A nanobody against a bacterial cytotoxin, step by step

The target is a bacterial cytotoxin with this sequence: MASKDRIRRKLRVPEEVVALIRGCHPQLKRKIKAGLRHILTEPESGKSLKDELEGIKSYRISRFRIIYRISSKQIIDVVAVGPRKTIYEETYRIIKKESNP

The starting binder is a nanobody (VHH) with this sequence: QVQLQESGGGLVMTGGSLRLSCAVSGRTSDFYAMAWFRQAPGKEREFVSGMYLFLEYTYSADSVKDRFTISRDKTKNTVYLQMNSLKPEDTAVYYCAAVRIGLGGGGARPEDFDYWGQGTQVTVSS

Folding the sequences together gives this model.
């Protein structure tokens, strides 16, 4: 199936997340970049999170996760990238910091 | 201070090819996205082709996607627009545009980009 109606979405990646990805082992870095491309073209592909993280999605890359939200039909915000073991706790801290300025 | 400098414009016959270059100078290496726009006389500036530099992901307007290709040379800090099978309706001033990491996510509208070159004229004669 050809992708005829490409929605021109903005993918916003925080500077600290870009830096983290740049420092990854080359094989992991390539997989994370491919995941970001997939999210940009098919934003609904990640798993929807529950409870305190409702409204946020998780895209799996081996033992790593890309945490993002669809902020509008045209804007995708990456929240965090990191190992499965720690990423949901880190995401929770980020979300709580956003709500308690 | 960041500057974008386009080059490679000129006069070309219908069916011909041109390659535009956009060199980045100054203190920034943290552009997130770069794009080419064009503006014909009496028309609004329109999106041509763009790239998320970090992702190496390219996207183009439907009207040019089969004829124009955006690319990057990391070693020269330069972005290119290869234009093939040129038509008179491609006549325009072509602008290079960029946006930094943290200021936005790119896209296809002029307001999605904060830095602009002065433009280079492309004229396609019939």
């Amino acid at each position: 199936m050809a992708s005829k109606d490409r929605i021109r979405r903005k993918l916003r990646v925080p500077e600290e997340v870009v830096a983290l990805i740049r420092g990854c082992h080359p094989q992991l870095k390539r997989k994370i970049k491919a995941g970001l491309r997939h999210i940009l073209t098919e934003p609904e592909s990640g798993k929807s999170l529950k409870d305190e993280l409702e409204g946020i999605k998780s895209y799996r890359i081996s033992r790593f996760r890309i945490i993002y939200r669809i902020s509008s039909k045209q804007i995708i915000d990456v929240v965090a990238v990191g190992p499965r073991k720690t990423i949901y706790e880190e995401t929770y801290r980020i979300i709580k910091k956003e709500s308690n300025p | 201070q960041v500057q974008l400098q386009e080059s490679g414009g000129g006069l070309v016959m219908t069916g011909g090819s041109l390659r535009l270059s956009c060199a980045v100078s100054g203190r920034t290496s943290d552009f997130y996205a770069m794009a080419w726009f064009r503006q014909a006389p009496g028309k609004e500036r329109e999106f041509v082709s763009g790239m998320y530099l970090f992702l190496e992901y390219t996207y183009s307007a439907d009207s040019v996607k089969d004829r124009f290709t955006i690319s990057r040379d990391k070693t020269k800090n330069t972005v290119y627009l290869q234009m093939n099978s040129l038509k008179p309706e491609d006549t325009a001033v072509y602008y290079c545009a960029a946006v930094r990491i943290g200021l936005g996510g790119g896209g296809a509208r002029p307001e999605d980009f904060d830095y602009w070159g002065q433009g280079t004229q492309v004229t396609v004669s019939s």

The site combines a stretch of loop and strand, from the target's Arg8 to Pro14, with helical surface that includes Glu15 to Arg22 and Lys33 to Thr41. Its hydrophobic residues, Leu11, Val13, Val18, Ile21, Leu36 and Leu40, lie among several lysines and arginines. All three of the nanobody's variable loops, CDR1, CDR2 and CDR3, reach this site. Numbering is sequential along each chain and follows no antibody scheme.

Every structure here is a computed model, and every effect on binding is predicted from those models rather than measured. Each step makes substitutions in the parent sequence, the best design up to that point, and is compared with it.

Step 1, E56D+G102D, is predicted to be harmful. In the parent sequence, Glu56 of CDR2 only grazes the target's Arg37, and Gly102 of CDR3 has no consistent partner. The variant cannot be placed reliably on the target, so it offers no new contacts to interpret. The old ones do not explain the loss, and either substitution could be responsible. The starting design remains the parent sequence.

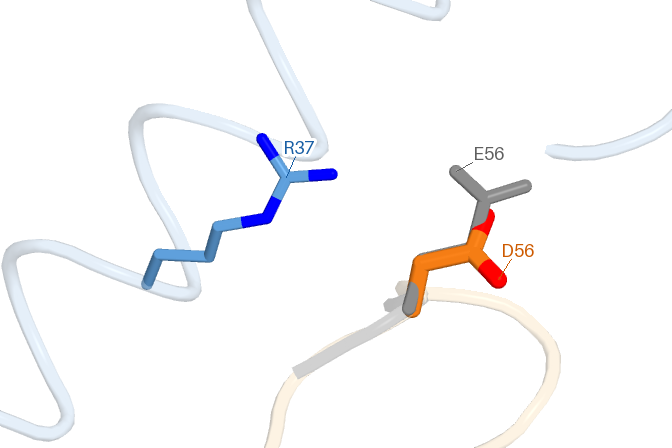
E56D is shown near the target's Arg37, with the old side chain in gray, the new one in orange and the target in blue. Each close-up shows one of several predicted models, with close polar atoms joined by dashes; the discussion ignores those that don't recur across predictions.

Step 2, Y57E+Y59N, gives a much lower predicted affinity. Both tyrosines belong to CDR2: Tyr57 rests against the target's Arg37, Leu40 and Thr41, while Tyr59 just brushes its Arg8. A glutamate might seem a natural partner for arginine, but it lacks the broad ring that can cover a leucine and the carbon stem of an arginine. Lost packing is a plausible cause, although the variant has no dependable pose to check. The pair is discarded.

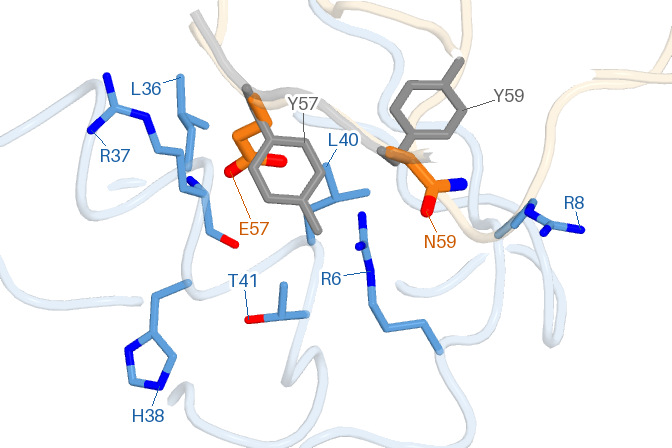
Y57E+Y59N is laid onto the parent's pose, beside target residues including Arg8, Arg37, Leu40 and Thr41.

With Y57G+Y59T in step 3, computed binding goes down sharply, and the parent sequence stays. Glycine removes the whole side chain that lay on the target's Arg37, Leu40 and Thr41, and the binder's placement becomes uncertain. Since neither substitution adds charge, losing one or both rings appears sufficient to do the damage.

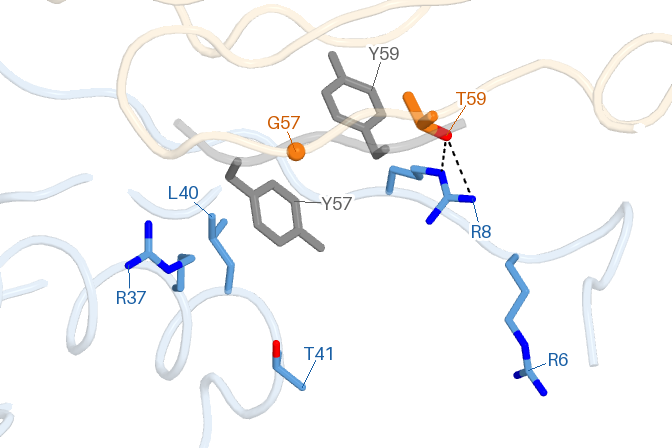
Y57G+Y59T is shown with the target's Arg6, Arg8, Arg37, Leu40 and Thr41.

The variant in step 4, F54L+A108G, is expected to be a much weaker binder. In the parent sequence, Phe54 of CDR2 sits against the target's Val18, Ile21 and Lys33, and its backbone hydrogen bonds to that lysine. Ala108 of CDR3 touches the target's Arg8. Both substitutions trim a contacting side chain, and no reliable complex emerges, so their effects cannot be separated. The variant is dropped.

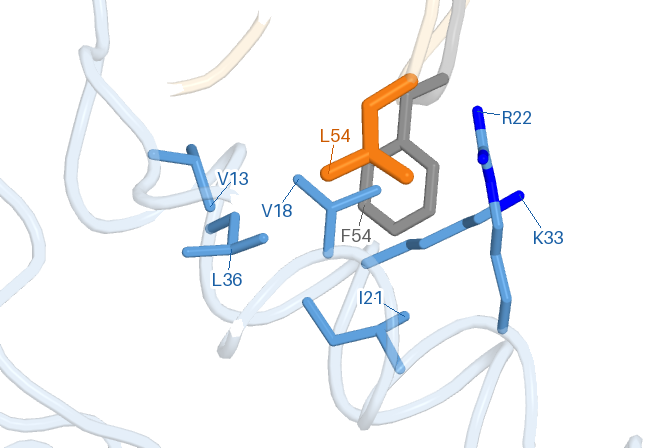
F54L is shown among target residues including Val18, Ile21, Lys33 and Leu36.

Step 5, F31N+L55F, gives a much higher predicted affinity. In CDR2, Leu55 packed only against the target's Leu36, whereas Phe55 reaches Leu11, Lys33, Leu36, Arg37 and Leu40 and keeps the backbone hydrogen bond to Arg37. Three leucines and two long carbon stems make suitable surroundings for a nonpolar ring. In CDR1, Phe31 had no stable contact, while Asn31 lies against the target's Val18.

The pose also shifts. The binder's Tyr52, Phe54 and Tyr59 gain contacts with the target's Leu11, Leu36 and Arg8, respectively, while the binder's Tyr32 loses its hydrogen bond to the Leu11 backbone and its packing with Leu11 and Val13. Better filling at position 55 is an attractive explanation, but the gain belongs to the pair. Both substitutions enter the parent sequence.

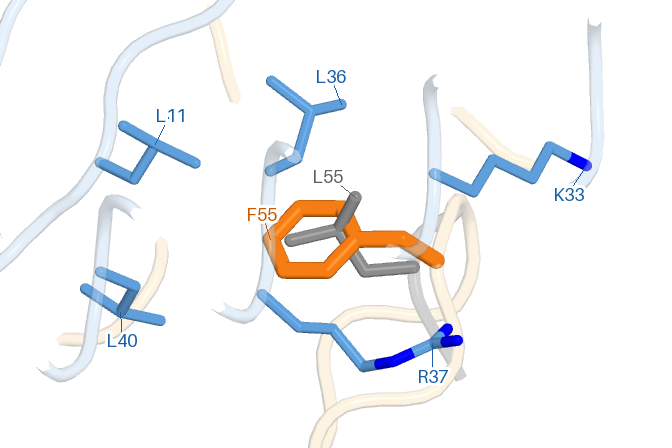
L55F is shown with the target's Leu11, Lys33, Leu36, Arg37 and Leu40.

Step 6, E56D alone, is predicted to be helpful and is carried forward. In this parent sequence Glu56 has no lasting contact, and the shorter Asp56, with the same charge, only skims the target's Arg37. So faint a contact does not explain the gain. The result casts suspicion on G102D in step 1, although the parent sequence has changed since then.

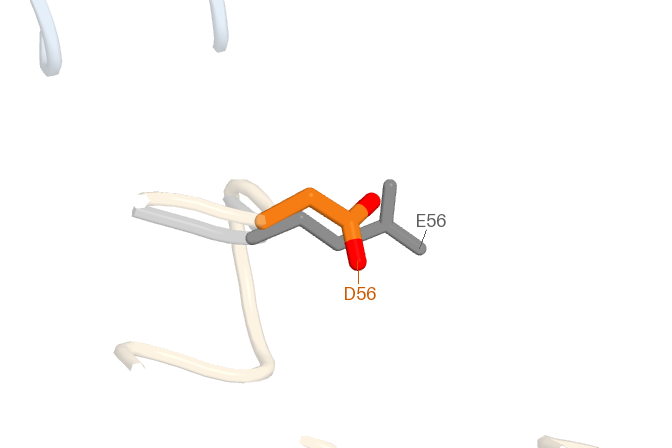
E56D is shown with no target residue close enough to be drawn.

In step 7, G102E+G106H, computed binding goes down steeply. The binder's Gly102 now makes a backbone-to-backbone hydrogen bond with the target's Val13, and Gly106, also in CDR3, lightly touches the target's Lys10 and Leu11. Glycine permits close approach and unusual backbone angles, so larger residues may distort this loop. The variant's pose is too uncertain to confirm that, and neither substitution is kept.

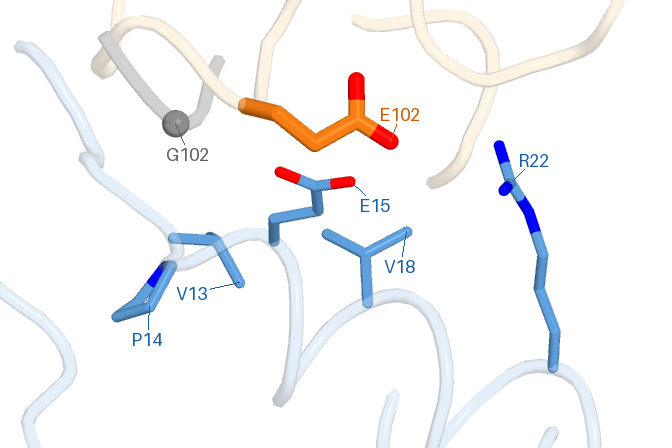
G102E is shown with the target's Val13, Pro14, Glu15, Val18 and Arg22.

Step 8, F55Y+G102V, is predicted to be very harmful. Tyrosine adds a hydroxyl to the ring that sits among the target's Leu11, Leu36 and Leu40, where it might be buried without a partner. Valine puts a branched side chain where CDR3 pairs with the backbone of the target's Val13. Either could explain why no convincing pose is found. The parent sequence is unchanged.

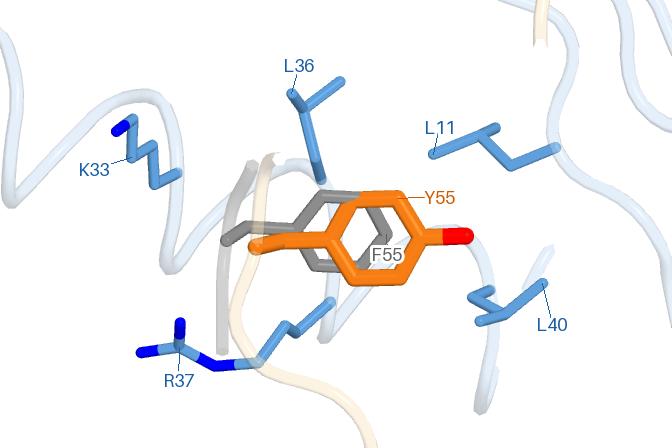
F55Y is shown amid the target's Leu11, Lys33, Leu36, Arg37 and Leu40.

Y57D, in step 9, is expected to make a far weaker binder and is set aside. This time position 57 changes alone. The ring lying across the target's Arg37, Leu40 and Thr41 gives way to a short carboxylate, and the modelled complex becomes unreliable. Any attraction to the arginine seems a poor replacement for that packing.

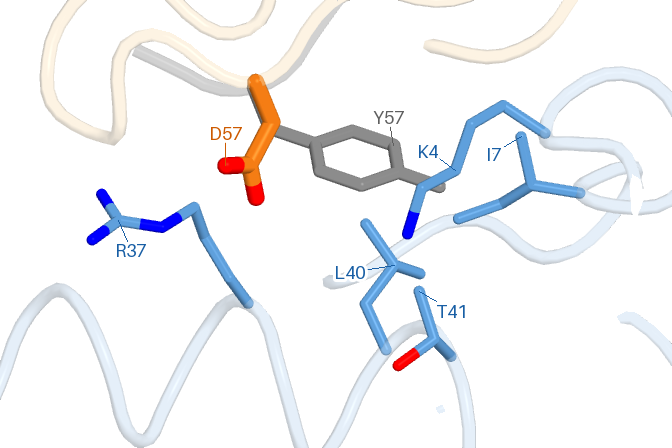
Y57D is laid onto the parent's pose, near target residues including Arg37, Leu40 and Thr41.

After G105Y in step 10, predicted affinity is much lower. Gly105 of CDR3 passes lightly over the target strand at Lys10, Leu11 and Arg12. Such slight contact might look like spare room, but the tyrosine variant finds no well-defined placement. The loop may need glycine's small size or flexibility here, and Gly105 stays.

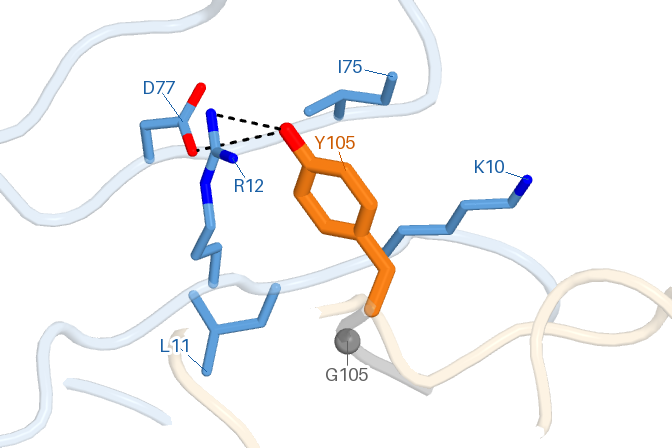
G105Y is shown with the target's Lys10, Leu11, Arg12, Ile75 and Asp77.

Step 11, F54L+Y57T, sends computed binding far down and is not adopted. In the parent sequence, Phe54 contacts the target's Val18, Ile21, Lys33 and Leu36, and Tyr57 covers its Arg37, Leu40 and Thr41. The new contacts cannot be read with confidence. Given step 9, losing Tyr57 could account for the drop, so this pair says little about leucine at position 54.

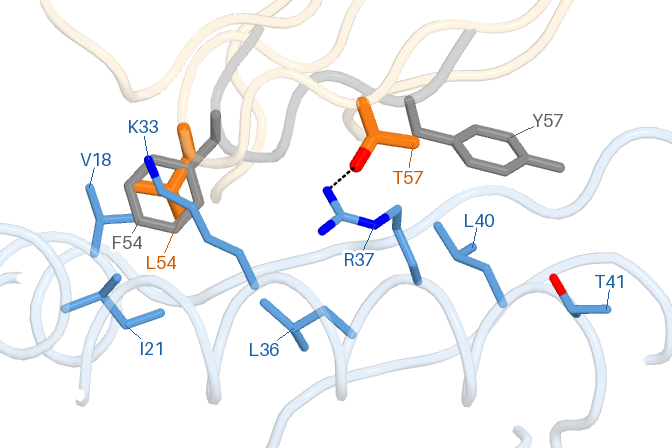
F54L+Y57T is shown with target residues including Val18, Ile21, Leu36, Arg37 and Leu40.

Step 12, Y57L, is predicted to be strongly harmful, so Tyr57 is retained. Leucine offers a hydrophobic side chain to the target's Arg37, Leu40 and Thr41, yet yields no trustworthy pose. Hydrophobicity alone appears insufficient here. Tyrosine's flat ring, its reach or its hydroxyl probably matters.

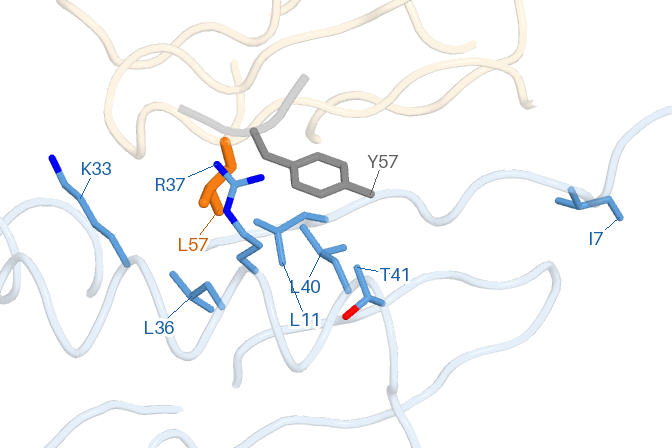
Y57L is shown with target residues including Leu36, Arg37, Leu40 and Thr41.

With F54M+F55L in step 13, predicted affinity is lower. The binder's Met54 only grazes the target's Ile21, Lys33 and Leu36, where Phe54 packed against these and Val18. The binder's Leu55 keeps contact with the target's Lys33, Leu36 and Arg37, including the backbone hydrogen bond, but no longer reaches Leu11 or Leu40. Looser packing at both positions is the likely cost, and the parent sequence stands.

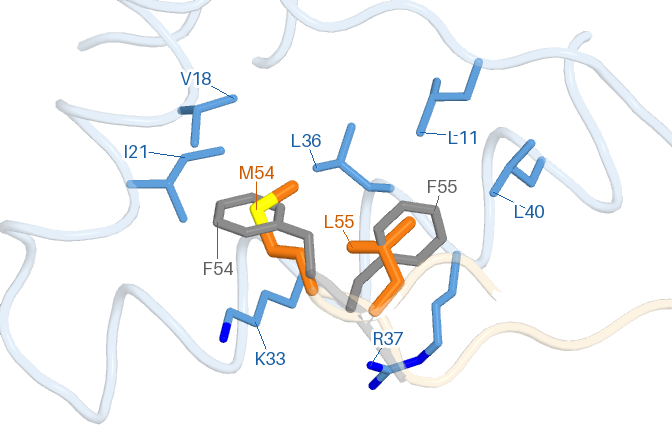
F54M+F55L is shown with target residues including Leu11, Ile21, Lys33, Leu36 and Leu40.

Step 14, F54L alone, is expected to give a stronger binder, and it joins the parent sequence. Leu54 keeps the contacts with the target's Val18, Ile21 and Leu36 and the backbone hydrogen bond to Lys33, while trading packing against Lys33 for packing against Val13. A branched aliphatic side chain may fit this aliphatic patch better than a ring does.

Elsewhere, the binder's Thr28 meets the target's Arg22, and its Asn31 loses both a hydrogen bond to the target's Glu15 and contact with Val18. Framework Lys74 comes near the target's like-charged Lys33. Because step 11 began from the same parent sequence, its loss can now be traced to adding Y57T. Step 4 remains ambiguous, since it included A108G and had a different parent.

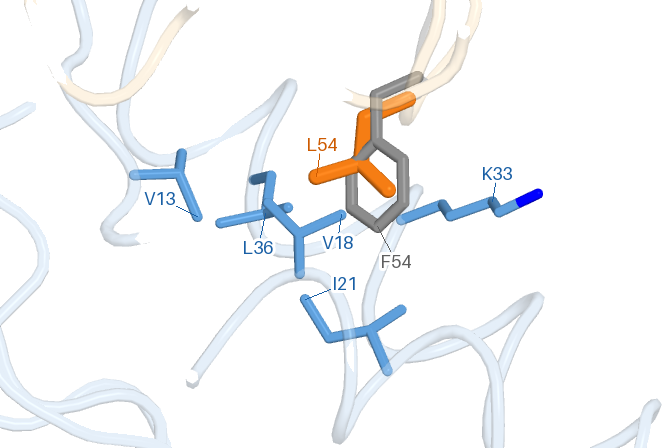
F54L is shown with the target's Val13, Val18, Ile21, Lys33 and Leu36.

In step 15, Y52D+F55I, computed binding goes down greatly. In the parent sequence, Tyr52 of CDR2 hydrogen bonds to the backbone of the target's Leu11 and lies against Leu11 and Leu40, whereas Asp52 holds no stable contact. The binder's Ile55 still meets the target's Lys33, Leu36 and Arg37 but also gives up Leu11 and Leu40.

The binder's Ile101 and Gly102 lose their backbone hydrogen bonds to the target's Val13, and Thr28 leaves the target's Arg22. A new salt bridge from the binder's Asp56 to the target's Lys33 does not compensate. The two rings may together help hold CDR3 in register, and both are retained.

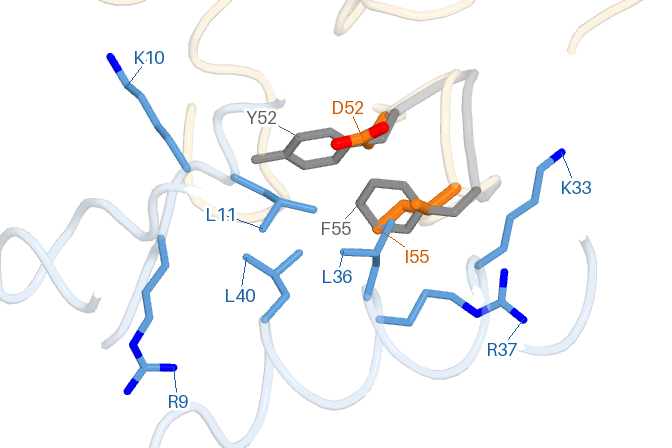
Y52D+F55I is shown with target residues including Leu11, Lys33, Leu36, Arg37 and Leu40.

Step 16, Y52K+Y57L, is predicted to be very harmful and is discarded. It removes two tyrosines that both touch the target's Leu40, leaving no credible pose. Lysine also brings positive charge toward an already basic site. However, Y57L was very costly alone, so the share due to Y52K is unknown.

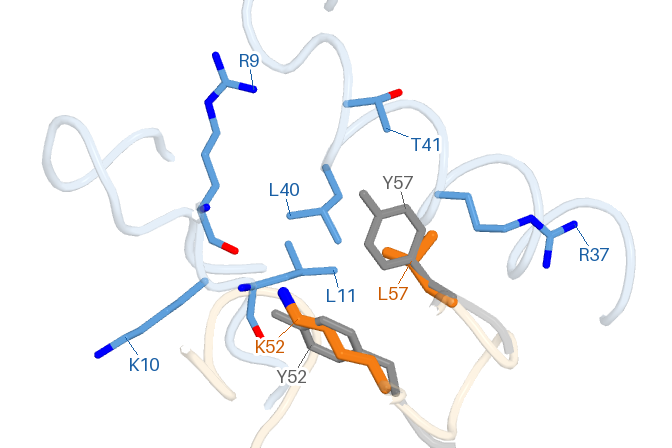
Y52K+Y57L is laid onto the parent's pose, with the target's Arg9, Lys10, Leu11, Arg37, Leu40 and Thr41.

With Y52N in step 17, predicted affinity is far lower, and the parent sequence is kept. Asparagine can form hydrogen bonds, but it is probably too short to reach the backbone of the target's Leu11 while covering Leu11 and Leu40 as tyrosine does. The variant's placement is unresolved, but this single substitution indicates that Tyr52 matters in itself.

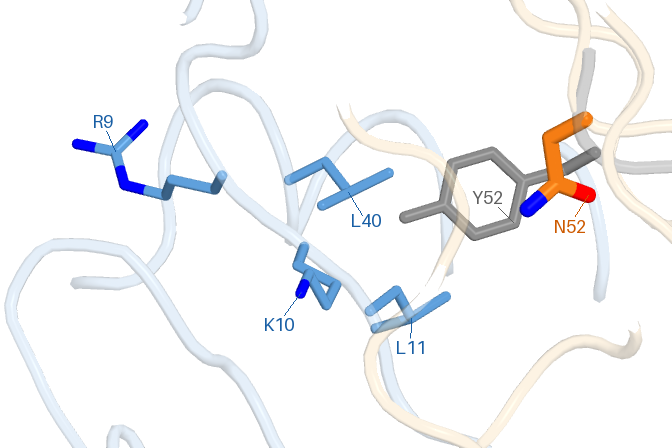
Y52N is shown with the target's Arg9, Lys10, Leu11 and Leu40.

The best design overall comes from step 14 and carries F31N+F54L+L55F+E56D. It is expected to be a much stronger binder than the starting design, and its interface is modelled with confidence. Its sequence is: QVQLQESGGGLVMTGGSLRLSCAVSGRTSDNYAMAWFRQAPGKEREFVSGMYLLFDYTYSADSVKDRFTISRDKTKNTVYLQMNSLKPEDTAVYYCAAVRIGLGGGGARPEDFDYWGQGTQVTVSS

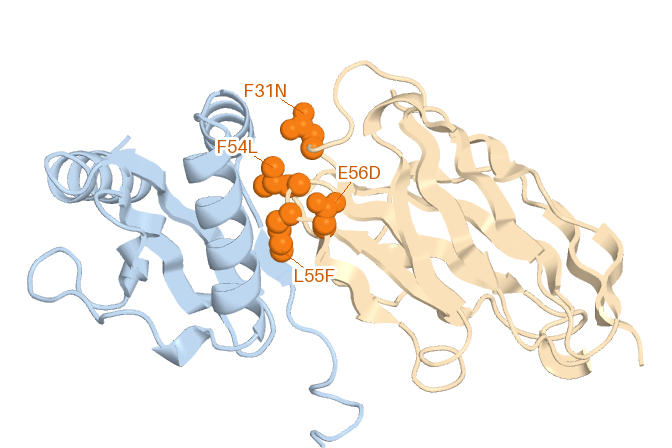
The whole final complex is shown with the target in pale blue, the binder in pale orange and the side chains that differ from the start as orange spheres.

Against this target, the predictions favor a CDR2 that covers the hydrophobic surface with side chains of particular shapes. They favor tyrosine at 52, for the target's Leu11 and Leu40; leucine at 54, for its Val13, Val18, Ile21 and Leu36; and tyrosine at 57, for its Arg37, Leu40 and Thr41. Phenylalanine at 55 bridges the target's Leu11 and the helix from Lys33 to Leu40, though its support comes only from paired substitutions. Aspartate is preferred to glutamate at 56, for reasons the contacts leave open.

In CDR3, the favored model pairs the backbones of Ile101 and Gly102 with the target's Val13. The binder's Arg100 and Asp112 add salt bridges to the target's Glu15 and Lys10, respectively, although no step tests them. The predictions argue for keeping Gly105 and, less directly, Gly102 and Gly106. They argue against replacing Tyr52 or Tyr57 with smaller residues, and against trading a well-packed ring for an acidic side chain merely because the target is basic.